A tyrosine on an exposed strand marks this site on PqqD, a gammaproteobacterial protein of pyrroloquinoline quinone biosynthesis. An 80-residue minibinder pairs with that strand and lays its N-terminal loop across the neighboring helices. Every structure and binding effect here is computed, and none is measured.

Target sequence: MNYIDSVYEKYSDLTALPCYRKARKDGNFLIVMNDSLEIFYLTGVAKDIVEFIASGLKVGNLYKKLQEEYEVDPTTLKSDLLSFIKEMQWKSILSLKV

Starting binder, the first running best: RKKYTREDMRVYWLAELYMDNGYKLIVLTEDARLGRLAWRVVRLRERGLISEREAVRRLMEIKRRSGGKVEVILRPSENQ

The predicted pose of the binder on its target:
Amino acid sequence: MNYIDSVYEKYSDLTALPCYRKARKDGNFLIVMNDSLEIFYLTGVAKDIVEFIASGLKVGNLYKKLQEEYEVDPTTLKSDLLSFIKEMQWKSILSLKV
Amino acid sequence: RKKYTREDMRVYWLAELYMDNGYKLIVLTEDARLGRLAWRVVRLRERGLISEREAVRRLMEIKRRSGGKVEVILRPSENQ
């Protein structure tokens, strides 16, 4: 098991949930306002992730959905997903729960 | 299966300036400081404290001084 896989395993059973205040669509974009009234623009994979977790979704199941949806190797997707989740937590767009 | 692009996982700070001509300016950046600066300009305009022309001028100045970190996009306004 490589380093990325071992770090990822710590996250796979956590549930990702939205924590933003409002969202709206604008064409192919999702525009999200967090609880601090900061506004963010999401498209492509980022928009898909936020839409997939709308009712809550385990990170492991989110990963599986993305693997089914996108042509990407597992290590790259895990690494990118971990980085994205960290950024989204920092921006108060999603949270992780046990 | 869709083509995967890491660029699509980016999340940008957004400011929107609605203009009287039926268009809006969308300001995007990954830089939190520049994003907040642009957002404050839009808020000043929304509160009537600066003109539309002055708001546009300040947003374009933020873009100009950003070294490529700020994008400004002109789009038709959607229905409000």
């Amino acid at each position: 098991m490589n380093y990325i896989d071992s770090v990822y395993e710590k996250y796979s059973d956590l549930t990702a949930l939205p924590c933003y205040r409002k969202a709206r669509k604008d064409g192919n974009f999702l525009i999200v306002m967090n609880d601090s009234l900061e506004i963010f623009y999401l498209t492509g994979v980022a928009k898909d992730i936020v839409e997939f977790i709308a009712s809550g979704l385990k990170v492991g199941n989110l990963y599986k959905k993305l693997q089914e949806e996108y042509e990407v190797d597992p290590t790259t997707l895990k690494s990118d997903l971990l980085s994205f989740i960290k950024e989204m937590q920092w921006k108060s767009i999603l949270s992780l729960k046990v | 299966r869709k083509k995967y692009t890491r660029e699509d996982m980016r999340v940008y700070w957004l400011a929107e300036l609605y203009m009287d001509n039926g268009y809006k300016l969308i300001v995007l950046t990954e830089d939190a400081r520049l994003g907040r600066l642009a957002w404050r300009v839009v808020r000043l305009r929304e509160r009537g404290l600066i003109s539309e022309r002055e708001a546009v001028r300040r947003l374009m100045e933020i873009k100009r001084r950003s070294g490529g970190k700020v994008e400004v996009i002109l789009r038709p306004s959607e229905n409000q």

## Round 1: Positions 1, 2 and 36

Problem: Binder Arg1 hydrogen-bonds to the backbone of target Gln67 and Tyr70. Binder Lys2 forms salt bridges with target Asp48 and Glu69, and Arg36 with target Glu38. What follows from histidine in place of Arg1, tyrosine in place of Lys2 and tyrosine in place of Arg36?

Solution: The modelled interaction gets much weaker, with no reliable placement of the binder. Removing positive charge opposite acidic residues is a likely cause.

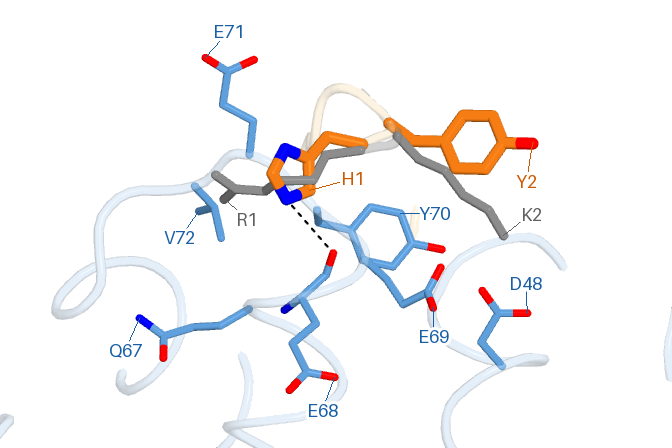
His1 and Tyr2 near target Asp48, Glu69 and Tyr70, with old side chains gray, new ones orange and target residues blue. Dashes in these pictures mark polar contacts in a single prediction; the text counts only contacts that most of the models share.

## Round 2: Positions 13, 39 and 73

Problem: Binder Trp13 rests on target Glu38 and Phe40, helical Trp39 grazes target Leu37 and Ile39, and Ile73 makes no lasting contact. How does the design fare with tyrosine in place of Trp13 and arginine in place of both Trp39 and Ile73?

Solution: It is a far better predicted binder and becomes the running best. Tyr13 lies against target Phe40 and Lys91, Arg39 hydrogen-bonds to the target's Leu37 backbone and touches Ile39, and Arg73 skims target Tyr41. Binder Tyr18 gains a hydrogen bond to target Arg24 and binder Ile26 meets Tyr41, while Arg36 loses its salt bridge. The strand may sit better, but no single change can be credited.

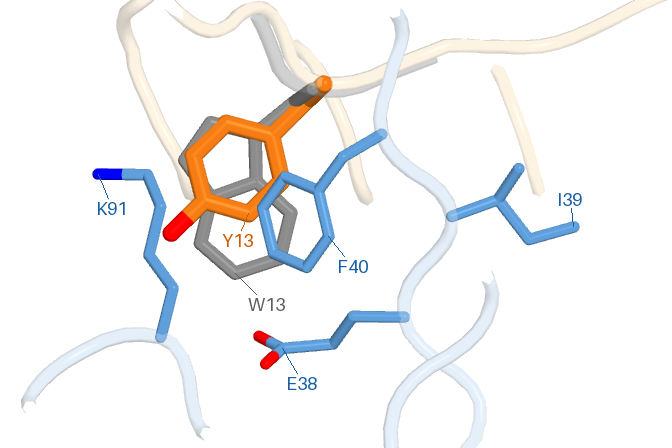
Tyrosine in place of Trp13, beside target Glu38, Phe40 and Lys91.

## Round 3: Positions 3, 4 and 9

Problem: Binder Lys3 brushes target Tyr70. Binder Tyr4 nestles among target Val45, Tyr70 and Val72 and hydrogen-bonds to Asp80, while Met9 contacts target Val45, Asp80 and Phe84. What about threonine in place of Lys3, lysine in place of Tyr4 and arginine in place of Met9?

Solution: The set is strongly disfavored by the calculation, and the pose is uncertain. Charges probably suit this largely nonpolar patch poorly, despite the nearby Asp80.

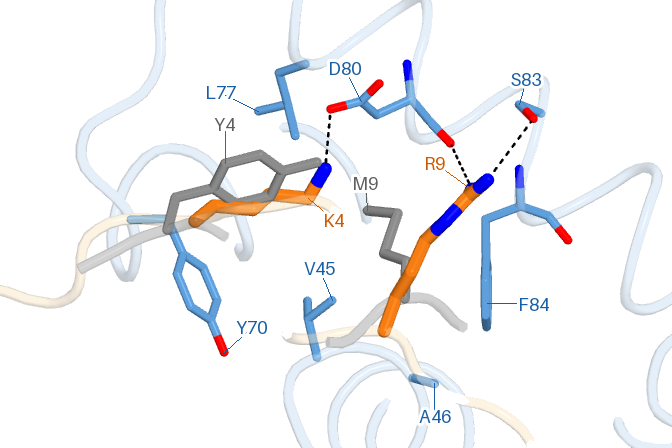
Lys4 and Arg9 near target Val45, Tyr70, Asp80 and Phe84.

## Round 4: Positions 4, 9 and 75

Problem: Binder Tyr4 and Met9 share target Val45, while binder Arg75 pairs with target Asp26 and leans on Phe29. What comes of aspartate in place of Tyr4, glutamine in place of Met9 and leucine in place of Arg75?

Solution: The design comes out far behind in the prediction, without a dependable pose. Lost nonpolar packing, an acid near target Asp80 and a missing salt bridge could each contribute.

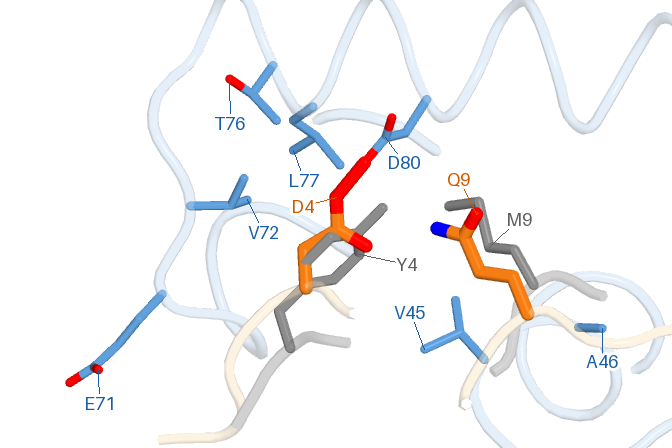
Asp4 and Gln9 near target Val45, Val72 and Asp80.

## Round 5: Position 26

Problem: Binder Ile26, on the second strand, packs against target Tyr41. What does valine in place of Ile26 do?

Solution: The change is expected to reduce affinity. Valine, a carbon shorter, apparently cannot keep hold of the ring. A restored salt bridge from binder Arg36 to target Glu38 and a hydrogen bond from Arg73 to Tyr41 do not compensate.

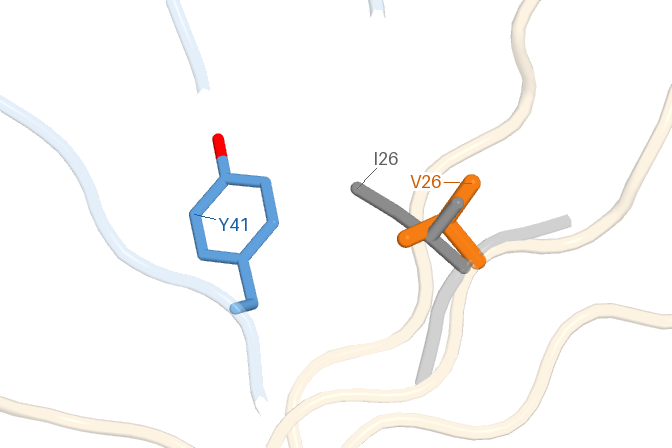
Valine in place of Ile26, beside target Tyr41.

## Round 6: Position 1

Problem: Binder Arg1 lies along target Glu69, Tyr70 and Glu71, bonding to the Gln67 and Tyr70 backbone. How does lysine in place of Arg1 compare?

Solution: The prediction hardly moves, and Arg1 stays. Lysine keeps the packing and the bond to Gln67, so either long, positive side chain seems to serve.

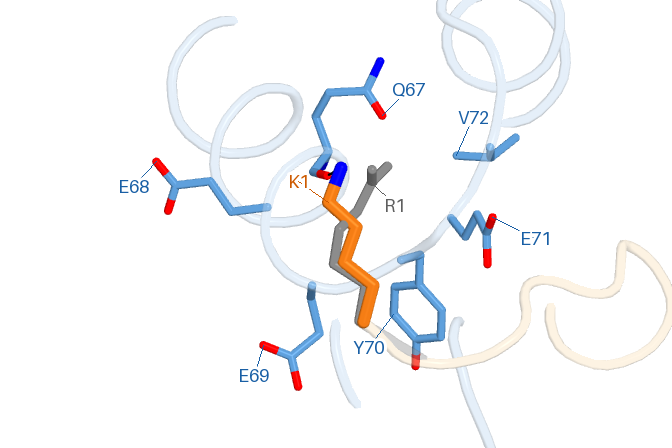
Lysine in place of Arg1, near target Gln67, Glu69, Tyr70 and Glu71.

## Round 7: Positions 3, 13 and 39

Problem: Binder Lys3 skims target Tyr70, Tyr13 contacts target Phe40 and Lys91, and Arg39 bonds to the target's Leu37 backbone. What results from valine in place of Lys3, aspartate in place of Tyr13 and tyrosine in place of Arg39?

Solution: This is a much poorer predicted binder, with no trustworthy pose. Aspartate offers Phe40 little nonpolar surface, and tyrosine may not reproduce arginine's hydrogen bond.

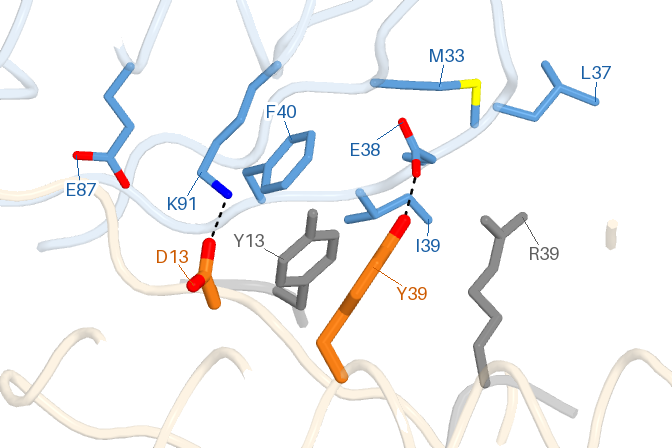
Asp13 and Tyr39 near target Leu37, Ile39, Phe40 and Lys91.

## Round 8: Positions 6, 13 and 14

Problem: Binder Arg6 forms a salt bridge with target Asp80, and Tyr13 covers target Phe40. Binder Leu14 pairs backbones with target Ile39 and touches Ile31, Phe40 and Tyr41. What happens with tyrosine in place of Arg6, threonine in place of Tyr13 and asparagine in place of Leu14?

Solution: The calculation heavily disfavors the combination and cannot place it confidently. Losing a salt bridge while making the strand more polar may explain this.

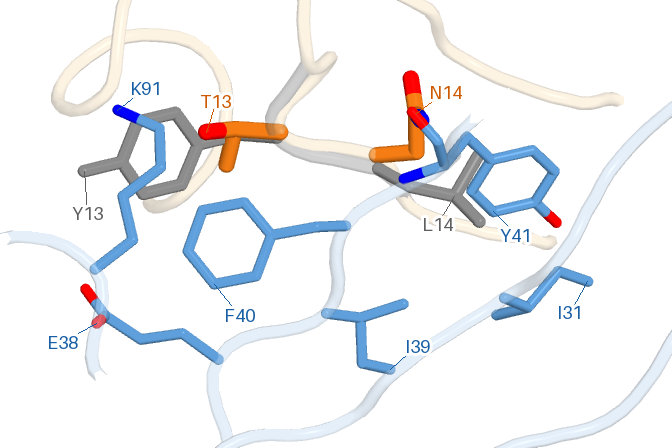
Thr13 and Asn14 near target Ile31, Ile39, Phe40 and Tyr41.

## Round 9: Positions 8, 9 and 10

Problem: Binder Asp8 makes a backbone bond with target Ala46, Met9 contacts target Val45, Asp80 and Phe84, and Arg10 grazes target Tyr41 and Ala46. What about glutamate in place of Asp8, isoleucine in place of Met9 and asparagine in place of Arg10?

Solution: The modelled interaction gets far weaker. Local contacts largely survive, with Glu8 bonding to the Val45 and Ala46 backbone, and do not explain the drop. Farther off, binder Tyr18 loses target Arg24 and Ile26 loses Tyr41, suggesting a shifted binder.

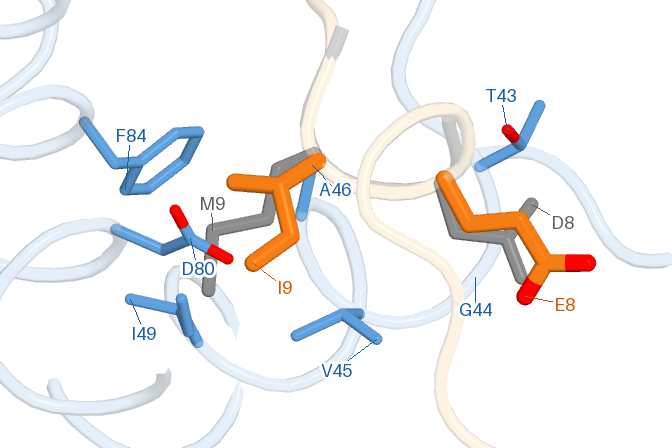
Glu8 and Ile9 near target Val45, Ala46, Asp80 and Phe84.

## Round 10: Position 6

Problem: Binder Arg6 both packs against target Asp80 and pairs with its charge. What does tyrosine in place of Arg6 do alone?

Solution: It comes out behind in the prediction. Tyrosine still touches Asp80 but forms no salt bridge, the likely cost. Binder Ile26 also slips off target Tyr41.

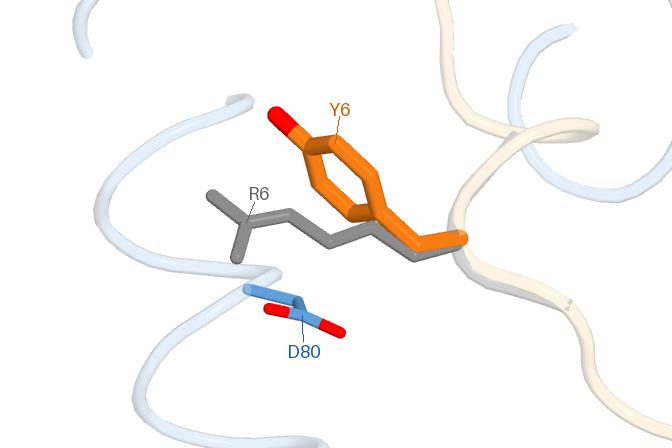
Tyrosine in place of Arg6, beside target Asp80.

## Round 11: Position 3

Problem: Binder Lys3 has only a glancing contact with target Tyr70. How does serine in place of Lys3 fare?

Solution: Predicted affinity is about the same, and Lys3 remains. Serine also just brushes Tyr70, so this side chain probably contributes little. Binder Tyr18 loses its bond to target Arg24 without evident cost.

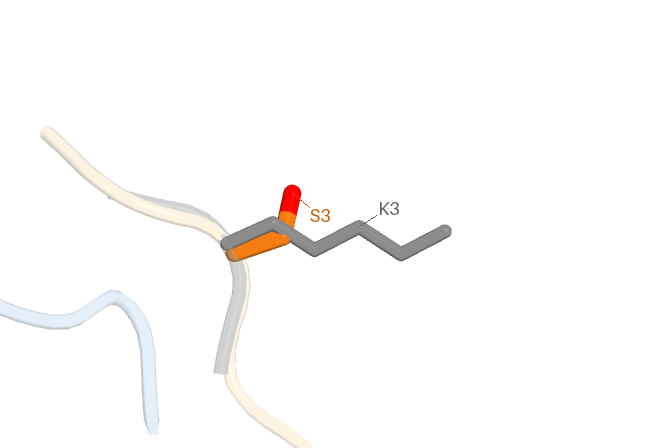
Serine in place of Lys3, with no target residue close enough to draw.

## Round 12: Position 73

Problem: Binder Arg73, on the third strand, skims target Tyr41. What is the effect of lysine in place of Arg73?

Solution: The two are about level in the calculation, so Arg73 stays. Lysine makes no persistent contact, suggesting that arginine's light touch is dispensable.

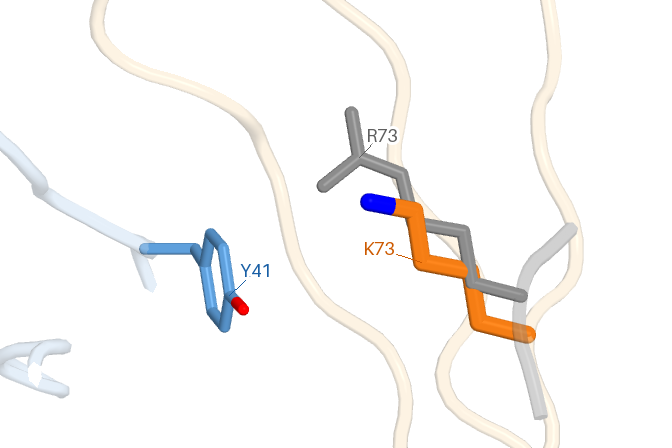
Lysine in place of Arg73, near target Tyr41.

## Round 13: Positions 4, 9 and 11

Problem: Binder Tyr4 and Met9 cover target Val45 and Asp80, while Val11 sits among target Phe40, Leu42 and Phe84. What follows from arginine in place of Tyr4 and leucine in place of both Met9 and Val11?

Solution: The set is expected to reduce affinity sharply, and no convincing pose emerges. Arginine may be a poor substitute for the ring, or the leucines may fit badly.

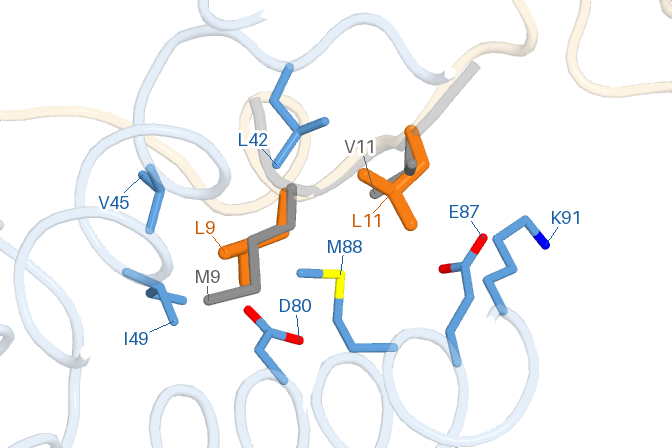
Leu9 and Leu11 near target Leu42, Val45, Asp80 and Met88.

## Round 14: Position 14

Problem: Binder Leu14 touches target Ile31, Ile39, Phe40 and Tyr41 from the paired strand. What comes of alanine in place of Leu14?

Solution: The modelled interaction gets stronger, giving a new running best. Alanine keeps the backbone pairing with Ile39 and contacts Ile39 and Tyr41. Binder Glu16 and Lys24 now hydrogen-bond to Tyr41, and Glu16 no longer sits close to the like charge of target Asp26. The smaller side chain plausibly lets these polar groups settle around the tyrosine.

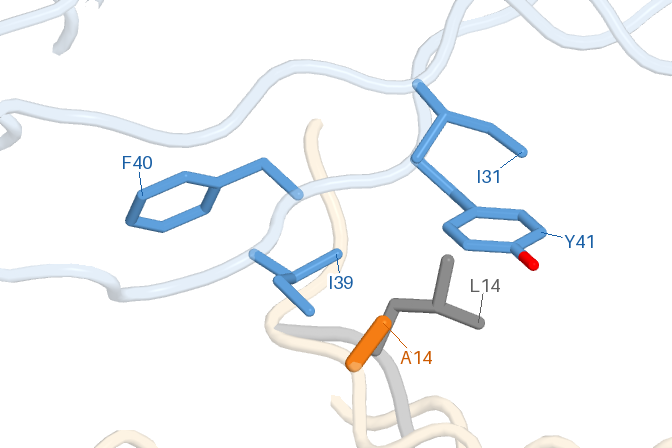
Alanine in place of Leu14, beside target Ile31, Ile39, Phe40 and Tyr41.

## Round 15: Positions 13, 14 and 18

Problem: Binder Tyr13 meets target Phe40 and Lys91, Ala14 meets target Ile39 and Tyr41, and Tyr18 hydrogen-bonds to target Arg24. What about tryptophan in place of Tyr13, valine in place of Ala14 and leucine in place of Tyr18?

Solution: The design falls far behind in the prediction, its placement unresolved. Extra bulk may crowd the paired strands, and leucine cannot make Tyr18's hydrogen bond.

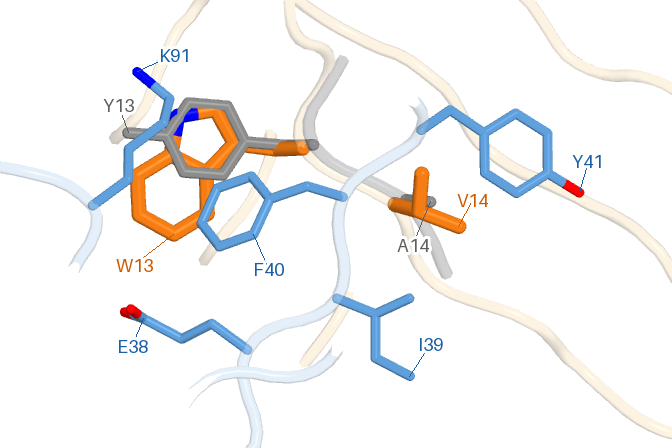
Trp13 and Val14 near target Ile39, Phe40, Tyr41 and Lys91.

## Round 16: Position 14

Problem: Binder Ala14 lies against target Ile39 and Tyr41. What does isoleucine in place of Ala14 do?

Solution: It makes a far poorer predicted binder. Isoleucine reaches target Ile31 and Phe40, as leucine did, but binder Glu16 loses Tyr41 and again nears target Asp26, while Val11 loses target Phe84. Bulk, perhaps especially when branched next to the backbone, seems to disturb neighboring contacts.

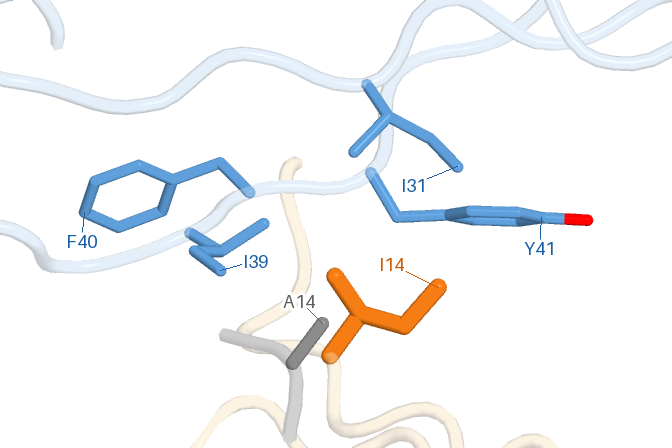
Isoleucine in place of Ala14, beside target Ile31, Ile39, Phe40 and Tyr41.

## Round 17: Positions 6, 8 and 16

Problem: Binder Arg6 pairs with target Asp80, Asp8 bonds to the target's Val45 and Ala46 backbone, and Glu16 engages target Arg24 and Tyr41. What results from histidine in place of Arg6, glutamate in place of Asp8 and arginine in place of Glu16?

Solution: The modelled interaction weakens greatly. Glu8 preserves the backbone bonds, but His6 hardly reaches Asp80 and Arg16 merely rests on Tyr41. Binder Lys24 loses its bond to Tyr41, and Glu78 its salt bridge to target Arg24. Broken charge pairs are the likely cause.

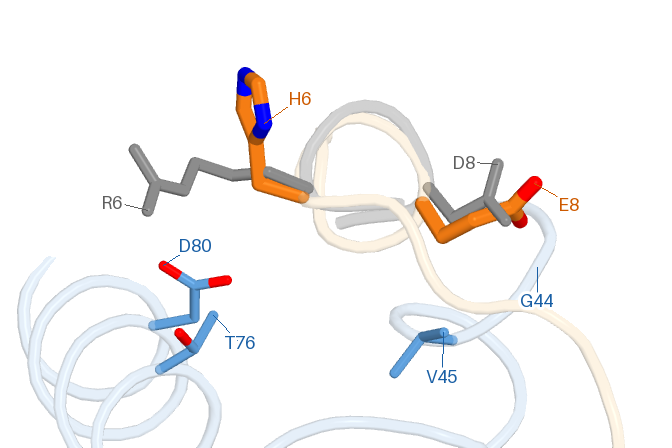
His6 and Glu8 near target Gly44, Val45 and Asp80.

## Round 18: Positions 4, 14 and 18

Problem: Binder Tyr4 contacts target Val45, Tyr70, Val72 and Asp80, Ala14 touches target Ile39 and Tyr41, and Tyr18 bonds to target Arg24. What happens with leucine in place of Tyr4, glycine in place of Ala14 and glutamate in place of Tyr18?

Solution: The set is disfavored by the calculation. Leu4 keeps Val45 and Tyr70 and gains a backbone bond to target Glu71, but loses Val72 and Asp80. Gly14 retains only backbone pairing, and Glu18 finds no steady partner. Binder Lys2 and Arg6 lose their salt bridges to target Asp48 and Asp80, so the cost is probably shared.

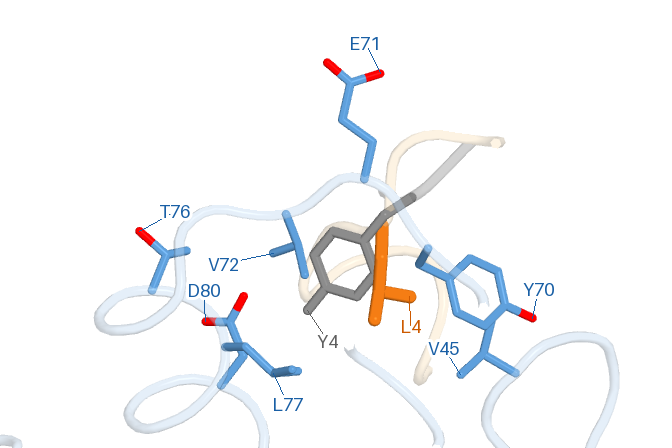
Leucine in place of Tyr4, near target Val45, Tyr70, Val72 and Asp80.

## What the target asks of a binder

The overall best comes from round 14. It carries Tyr13, Ala14, Arg39 and Arg73, has a confidently modelled interface and is a far better predicted binder than the start.

Final binder: RKKYTREDMRVYYAAELYMDNGYKLIVLTEDARLGRLARRVVRLRERGLISEREAVRRLMEIKRRSGGKVEVRLRPSENQ

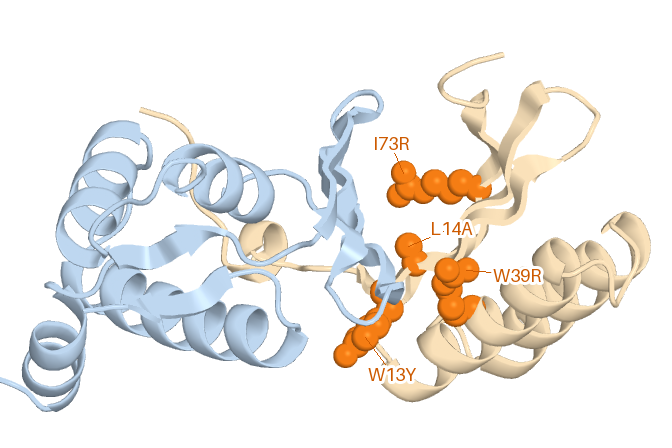
The final complex, with the target pale blue, the binder pale orange and side chains that differ from the start as orange spheres.

The predictions favor a binder strand paired with target Ile39 and Tyr41. Alanine at binder position 14 does better than leucine or isoleucine, apparently leaving room for Glu16 and Lys24 to bond to Tyr41, while Ile26 supplies the reach to pack on its ring. Tyr13 against target Phe40 and Lys91 and Arg39 against target Ile39 belong to the favored design, though neither is tested alone.

On the helices, the predictions favor keeping binder Tyr4, Met9 and Val11 over the nonpolar surface around target Val45 and Phe84, also on evidence from combined changes. Charges should complement the target: binder Arg6 with Asp80, Lys2 with Asp48 and Glu69, Glu16 with Arg24, and Arg75 with Asp26. Binder positions 1 and 73 accept lysine, and position 3 accepts serine. The calculations argue against bulk at position 14, shortening Ile26, removing these charge pairs, and placing charged side chains at binder positions 4, 9 or 13.